# Nanobody design against an EthD domain-containing protein

The target was an EthD domain-containing protein from Bacteroidota.

Target sequence: MAKMTVIYKTPKDKEFFERHYFDVHVPLAKQLPGLIKYEINDGSIISTTGHSETYRMANLYFESLDAMMTAFRSDIGQKCAADRKI

Starting nanobody, numbered sequentially along the chain: EVQLVESGGGLVQPGGSLRLSCAASGFTFSKSAMGWFRQAPGQEREFVALIGSTGAYTDYSDSAKGRFTISRDNAKNTVYLQMNSLKPEDTGVYFCAAYVAERGPGFREPYQYWGQGTQVTVSS

Modelled complex:
């Protein structure tokens, strides 16, 4: 089993980020071939180091590293990567 | 309990139109993106259309663009698919999908829920 962790820093507009993430990004990600499980943080992310600007942490699980690489090279995977920049 | 009930399918001639409806319950409809997928016999379920929670965002598969329109009525908890210029290759079972972020211990899990489907047959 392979896992990809995606970290987003605090966005300038949290309401826009949340609406876009759940309306656009999540439906795209759910189309990733071979995706087994998808988790995101519930509530604030806290660091004991005093350095955390992390706002969103997402875990995406695949059967293997090969399955994960195949998924992210697909058309859906490329759309997900492009959507992350928004 | 999440429930999605599709209706509006049927037999139609090529070039015809159908309007599908999906009645939703068991979750906060106005906070969820909704979609339509279809499955022909022996094929994998394929994406057709997506609509964001407010209706402002829409996206379509290449085969649906220009022919199909997704819409929603948040007062009625219903999502629609208007299908025009139907072709035999549009034949299949059409499924409504809901994207609901369930809460688990320490994490939220985006789930995709499905209806039972409605049959669309395009045949001369």
């Amino acid at each position: 089993m392979a896992k990809m962790t995606v970290i987003y820093k605090t966005p300038k507009d949290k309401e826009f980020f949340e609406r876009h993430y759940f309306d656009v990004h999540v439906p795209l990600a759910k189309q990733l071939p071979g995706l087994i499980k998808y988790e995101i943080n519930d509530g604030s992310i806290i660091s004991t180091t005093g350095h955390s600007e992390t706002y969103r942490m997402a875990n995406l699980y695949f059967e293997s590293l090969d399955a994960m690489m195949t998924a992210f090279r697909s058309d859906i995977g490329q759309k997900c990567a492009a959507d992350r920049k928004i | 309990e999440v429930q999605l009930v599709e209706s509006g399918g049927g037999l139609v001639q090529p070039g015809g139109s159908l309007r599908l409806s999906c009645a939703a319950s068991g979750f906060t409809f106005s906070k969820s993106a909704m979609g339509w997928f279809r499955q022909a016999p022996g094929q994998e379920r394929e994406f057709v259309a997506l609509i964001g929670s407010t209706g402002a965002y829409t996206d379509y598969s290449d085969s649906a663009k220009g022919r199909f329109t997704i819409s929603r009525d948040n007062a009625k908890n219903t999502v629609y698919l208007q299908m025009n210029s139907l072709k035999p290759e549009d034949t299949g079972v059409y499924f409504c999908a809901a994207y609901v972020a369930e809460r688990g211990p320490g994490f939220r899990e985006p789930y995709q829920y499905w209806g039972q489907g409605t049959q669309v047959t395009v045949s001369s």

Every structure and effect described here came from computational prediction rather than measurement.

## CDR3 and the target's strands

Trial 1 made the replacement P110I in the binder's CDR3, where proline had rested against target V26 and Y38 and formed a backbone hydrogen bond to K30. The variant was predicted to engage the target far more strongly than the starting design did, and became the best design so far. I110 kept the K30 bond, packed against target K30, Y38 and I40, and gained a backbone-to-backbone hydrogen bond with Y38, although binder A101 drew back from target F22. Proline lacks an amide hydrogen, so the replacement probably helped by letting the backbone pair with the target's strand, as well as by supplying a larger nonpolar side chain.

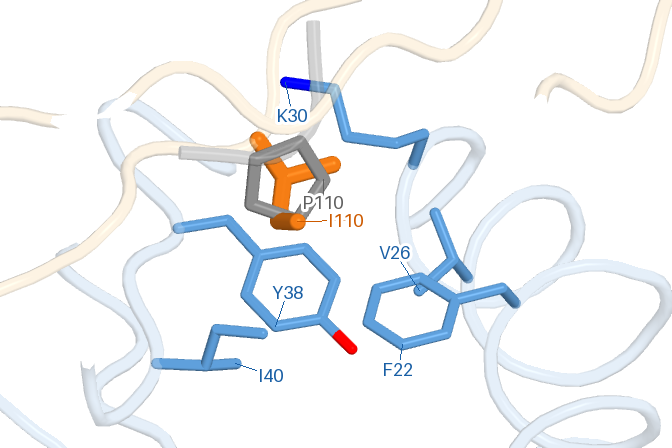
P110I near target V26, K30, Y38 and I40, with the old side chain gray, the new one orange and target residues blue. In every panel, a dashed line is a polar contact in that particular model; the description keeps to bonds found in a majority of the models.

Trial 2 tested F107I, removing a ring that lay across target E39, I40 and N41. The replacement was neutral with respect to predicted affinity and was not kept. I107 contacted only E39, suggesting that the ring's wider reach contributed little.

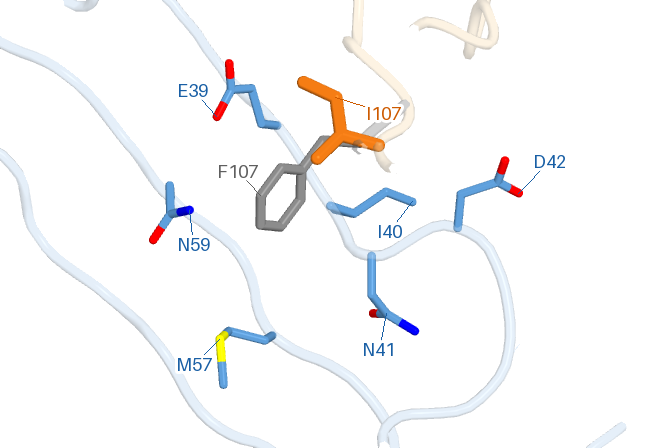
F107I beside target E39, I40 and N41.

Trial 3 combined A33S+R103Q+I110P. Binder A33 had grazed target F22, D23 and P27, R103 had formed a salt bridge with D42, and I110 had paired with Y38. The combination was predicted to disfavor complex formation greatly and was discarded. No reliable pose emerged. Restoring proline presumably removed the Y38 bond, but the other replacements may have added to the loss.

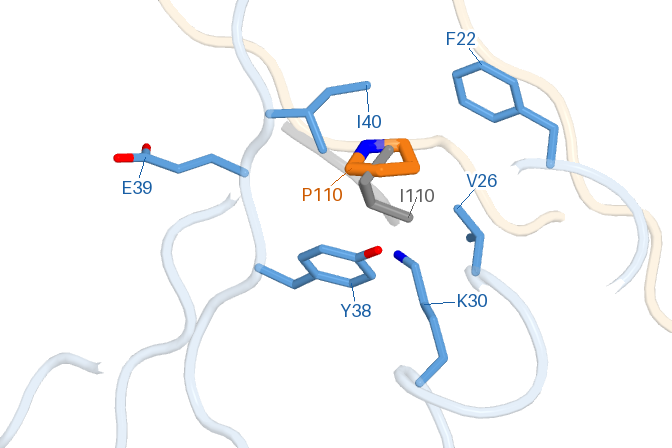
I110P among target V26, K30, Y38 and I40.

## Around the target's helical surface

Trial 4 introduced Y111F at a binder position that only brushed target K30. For predicted binding, it was neutral, and tyrosine stayed. F111 made the same marginal contact, so the hydroxyl appeared dispensable.

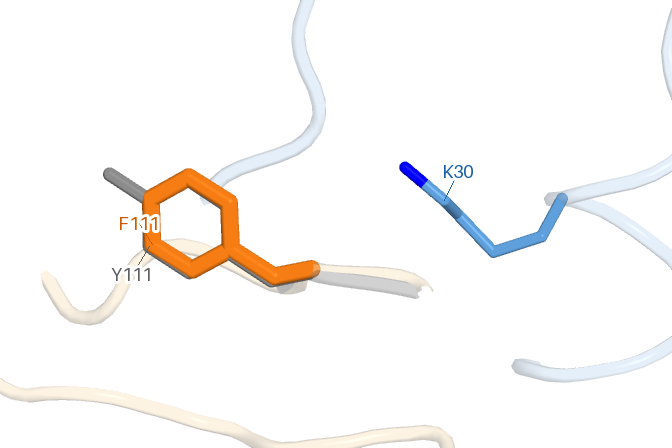
Y111F near target K30.

Trial 5 tested L50Y+F107M+Q112D. Binder L50 had rested on target P27, F107 on E39, I40 and N41, and Q112 on K30. With these replacements, the complex was expected to form less readily, and none was kept. All those contacts persisted, D112 added a salt bridge with K30, and binder I110 reached target V26. The contacts therefore did not explain the decline.

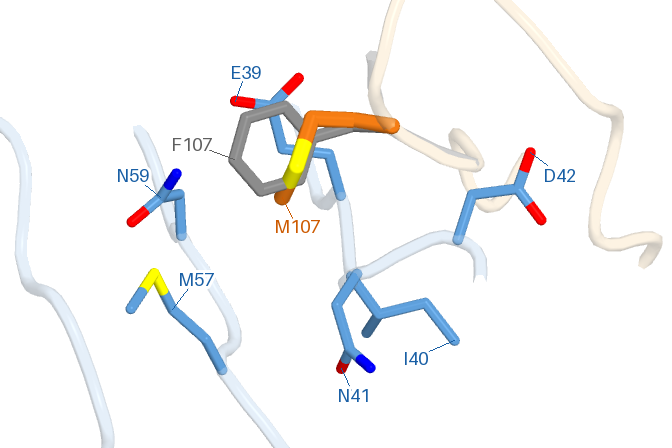
F107M beside target E39, I40 and N41.

Trial 6 made Y57F in CDR2, where tyrosine had lain against target V24. In the model, this variant engaged the target about as strongly as the best design so far did, and it was set aside. F57 still covered V24, although binder Q112 lost its packing against target K30. The ring probably sufficed for the nonpolar valine contact.

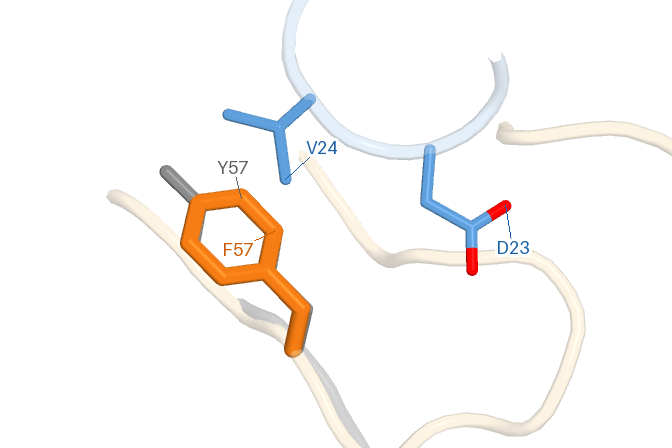
Y57F near target D23 and V24.

Trial 7 combined G52A+Y57W+I110R. Binder G52 had skimmed target D23, Y57 had covered V24, and I110 had held K30, Y38 and I40. The replacements sharply reduced predicted affinity and were dropped. The binder could not be placed with confidence. Arginine may have been repelled by target K30, or the larger CDR2 residues may have crowded the helix, but the trial could not separate these effects.

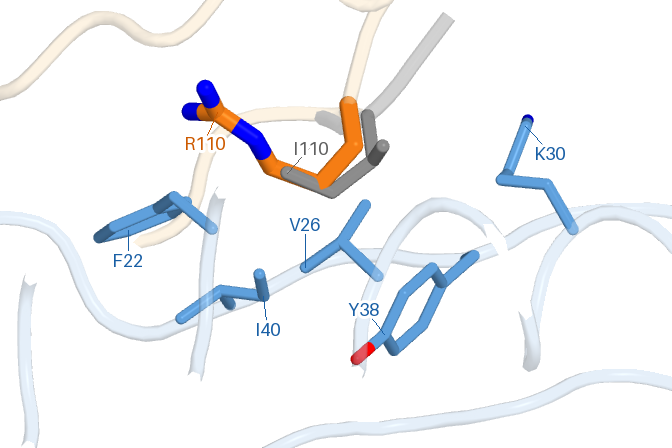
I110R among target V26, K30, Y38 and I40.

Trial 8 introduced A33D+Y99F+G106H. Binder A33 had lightly touched target F22, D23 and P27, Y99 had packed against V26, P27 and K30, and G106 had grazed D42. The set was computed to disfavor complex formation strongly and was not kept.

In a shifted pose, D33 formed a salt bridge with target K30, F99 contacted only K30, and H106 paired its backbone with that of D42. Binder D59 gained a hydrogen bond to target Q31, and R108 a salt bridge with D42. However, binder S53 lost its hydrogen bonds to target D23, and Y57 moved from V24 to P27. The new polar contacts apparently could not make up for the displacement of CDR2.

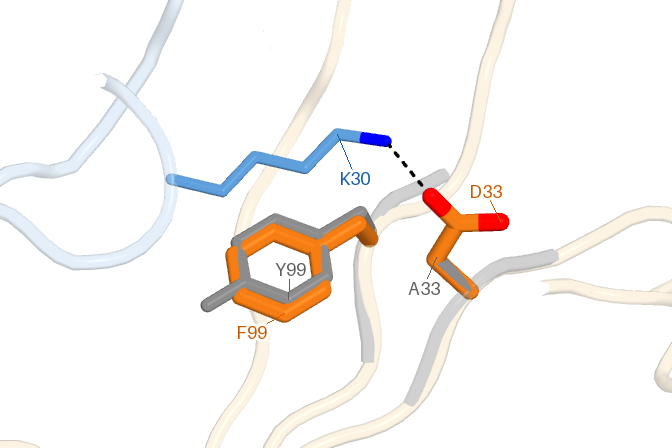
Y99F and A33D near target K30, with the old binder laid onto the new pose.

## The CDR3 flanks and the CDR2 turn

Trial 9 tested R103K+F107G+Q112I. Binder R103 had formed a salt bridge with target D42, F107 had covered E39 through N41, and Q112 had met K30. As far as modelled binding went, the combination was neutral, and it was not adopted. K103 touched D42 without the bridge, G107 only grazed I40 and D42, and I112 still met K30. Neither the bridge nor the ring seemed essential, though compensation among the replacements remained possible.

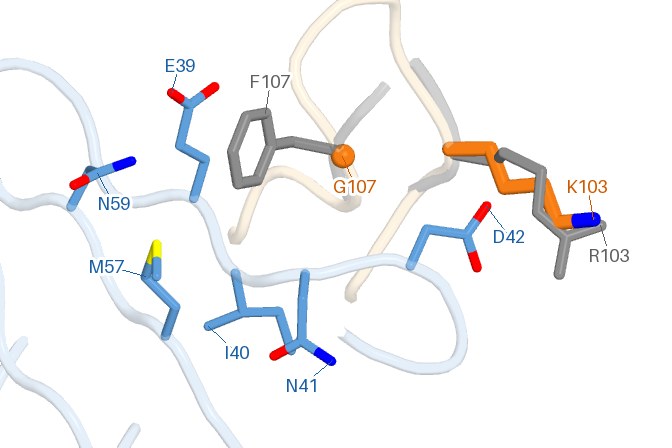
F107G and R103K beside target E39, I40, N41 and D42.

Trial 10 made Y111D, replacing the tyrosine that brushed target K30. With this change, the complex was predicted to form less readily, so tyrosine remained. D111 stayed at the fringe of K30 without forming a salt bridge, and binder R108 lost its packing against target I40. An acidic residue here may have disturbed the neighboring loop.

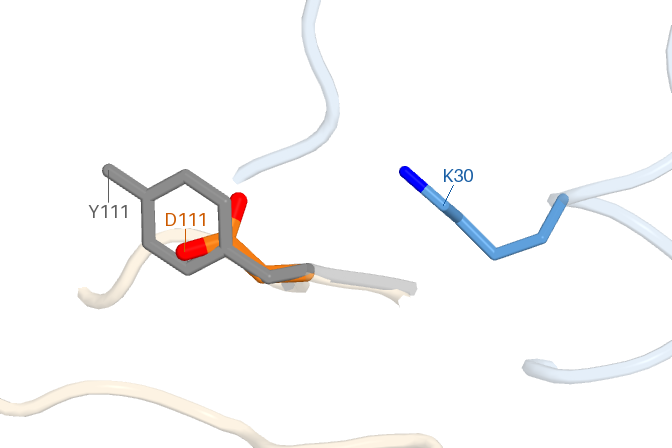
Y111D near target K30.

Trial 11 combined G52R+Y99I+R108V. Binder G52 had skimmed target D23, and Y99 had covered V26, P27 and K30. R108 had paired with the backbone of target I40 and packed against I40 and D42, close to the like-charged target R56. The variant was predicted to engage the target far less strongly than the best design so far did, and was discarded. With no dependable pose, the cause was uncertain, but any relief of charge repulsion was apparently outweighed.

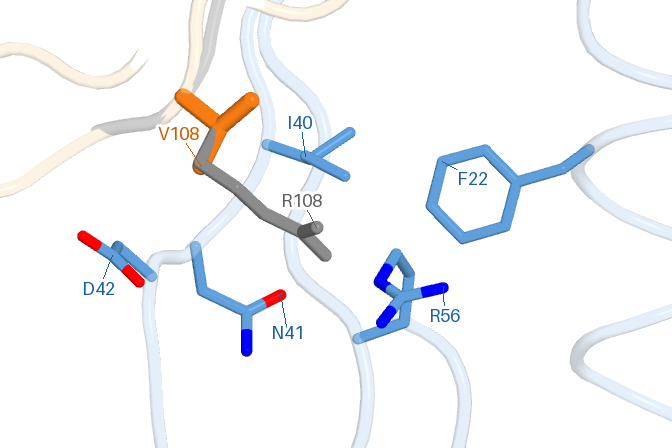
R108V among target I40, D42 and R56.

Trial 12 tested G52H alone, at the glycine bordering target D23. The replacement greatly reduced predicted affinity and was not kept. H52 pressed against D23, while binder Y57 lost its contact with target V24. Glycine probably left room for CDR2 to approach the helix, an inference consistent with the losses in the combinations containing G52A and G52R.

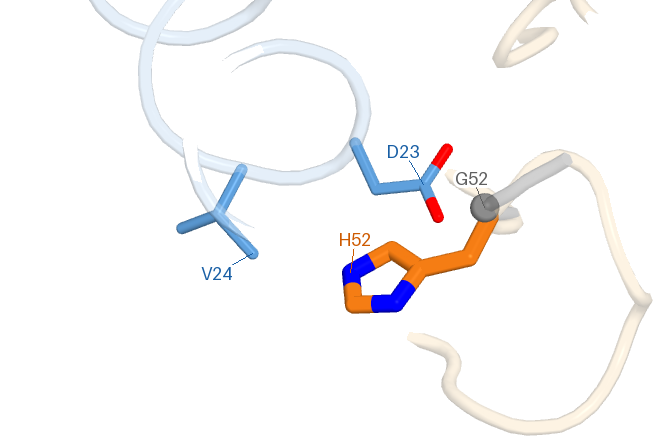
G52H near target D23 and V24.

Trial 13 introduced G52R+F107T+E109W. Binder G52 had bordered target D23, F107 had covered E39 through N41, and E109 had leaned on K37. The set was predicted to disfavor complex formation severely and was dropped. No trustworthy pose was obtained. Crowding at position 52 could have been sufficient, so the trial revealed little about the other two positions.

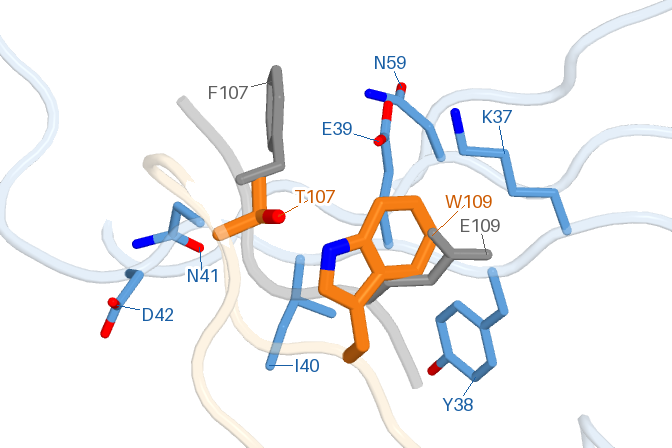
F107T and E109W along target K37 through D42.

## The CDR3 loop and its neighbors

Trial 14 combined G104R+F107V+Y111V. Binder G104 had made no consistent target contact, F107 had covered target E39 through N41, and Y111 had brushed K30. For predicted binding, the combination was beneficial, and it became the best design so far, with I110 retained. Neither R104 nor V111 contacted the target steadily, and V107 met only E39, but binder I110 gained packing against target V26. The loop may have settled more favorably around I110, although no single replacement could be credited.

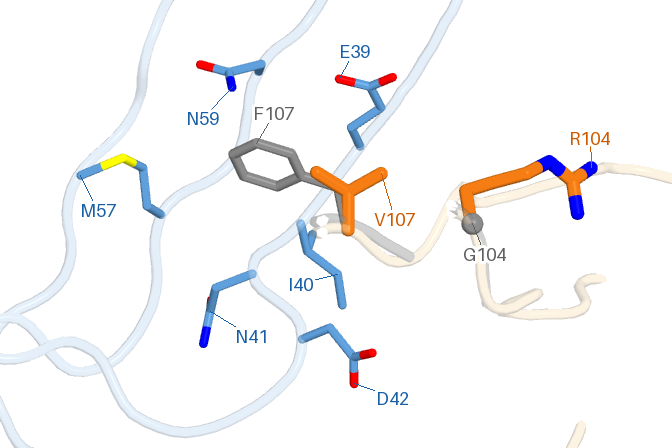
F107V and G104R with target E39, I40, N41 and D42.

Trial 15 tested A33H+A101V+R108H on this new background. Binder A33 had grazed target F22, D23 and P27, A101 had skimmed F22, and R108 had held I40 and D42. With these replacements, the complex was expected to form far less readily, and they were discarded. The binder's placement was unreliable. Histidine might have crowded the helix at position 33 or fitted the strand poorly at 108.

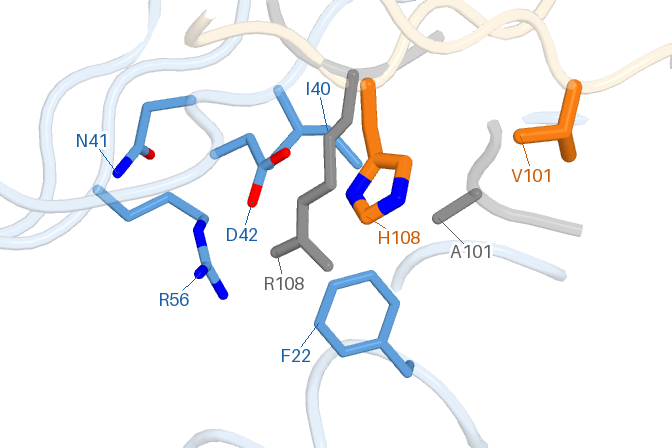
R108H and A101V among target F22, I40, D42 and R56.

Trial 16 combined A101V+R103K+V107G. Binder A101 had skimmed target F22, R103 had formed its salt bridge with D42, and V107 had rested on E39. The variant was modelled as engaging the target about as strongly as the best design so far did, and was not adopted. V101 packed against F22 and binder R108 gained a hydrogen bond to the backbone of target N41, while K103 and G107 made only glancing contacts. Gains and losses may have balanced, and A101V now seemed a less likely cause of the loss in trial 15.

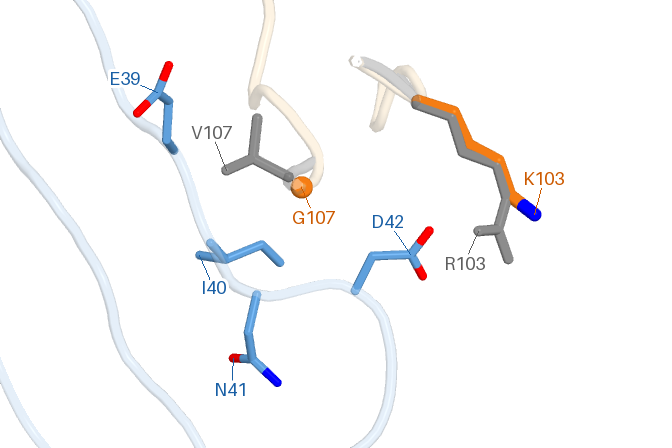
V107G and R103K beside target E39, I40, N41 and D42.

Trial 17 made Y99F alone, at the tyrosine covering target V26, P27 and K30. It was neutral with respect to computed affinity and was not kept. F99 lost V26 but retained P27 and K30, so the ring probably supplied most of the useful contact. This pointed toward A33D or G106H in trial 8, although the background differed.

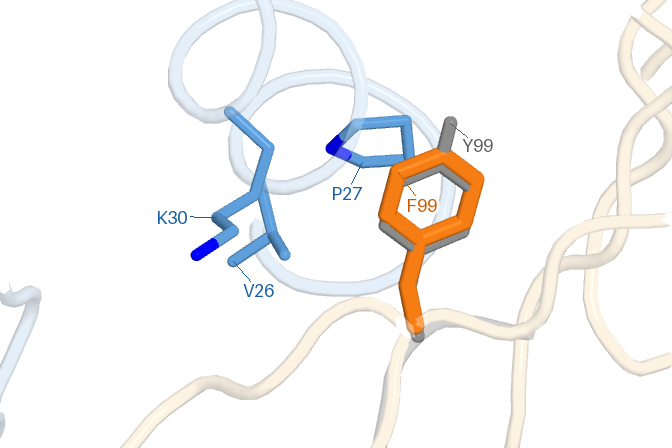
Y99F against target V26, P27 and K30.

Trial 18 introduced G106N, where glycine had grazed target D42. The replacement was predicted to leave complex formation essentially unaffected, and glycine stayed. N106 also only grazed D42, suggesting room for a side chain but no useful partner for this one.

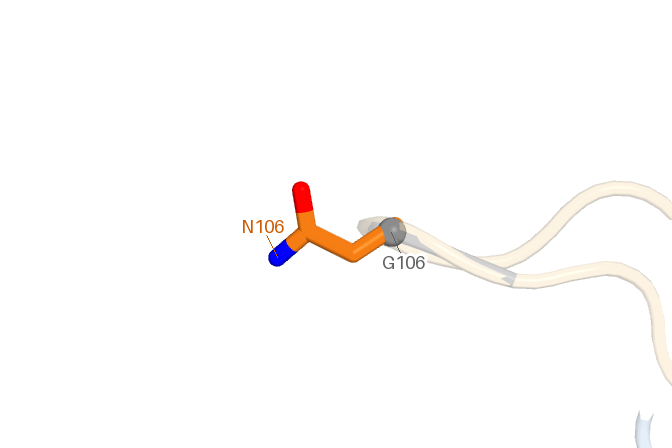
G106N, with no target residue close enough to be drawn.

## The interface as a whole

The best design overall came from trial 14 and carried G104R+F107V+P110I+Y111V. It had a confidently modelled interface and was predicted to bind far better than the starting nanobody.

Final sequence: EVQLVESGGGLVQPGGSLRLSCAASGFTFSKSAMGWFRQAPGQEREFVALIGSTGAYTDYSDSAKGRFTISRDNAKNTVYLQMNSLKPEDTGVYFCAAYVAERRPGVREIVQYWGQGTQVTVSS

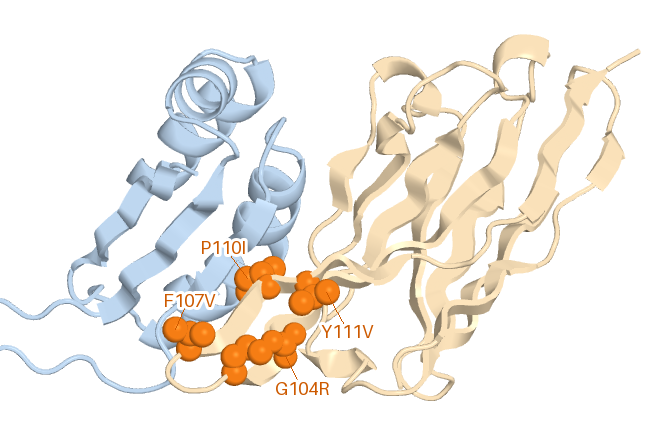
The final complex, with the target pale blue, the binder pale orange and the side chains that differ from the start as orange spheres.

The predictions favored a binder that gripped both the target's helical surface and its neighboring strand. Along the strand, the clearest preference was for isoleucine at binder position 110, which offered nonpolar packing and a backbone able to pair with target Y38. Binder R108 extended that pairing to target I40, though its side chain was never tested alone. On the helical surface, the favored designs kept binder S53 hydrogen-bonded to target D23, L50 against P27 and F47 against Q31, with aromatic rings at 57 and 99 over V24 and over P27 and K30, respectively. Either tyrosine or phenylalanine served at those two positions.

Binder positions 103, 106 and 107 were more permissive, and 111 accepted phenylalanine or, in combination, valine. The predictions argued against proline at 110, aspartate at 111 and enlarging glycine 52, and, less certainly, against arginine at 110 or a bulky or charged residue at 33. Above all, they favored keeping the close fit of CDR2 and the backbone pairing of CDR3 over adding salt bridges.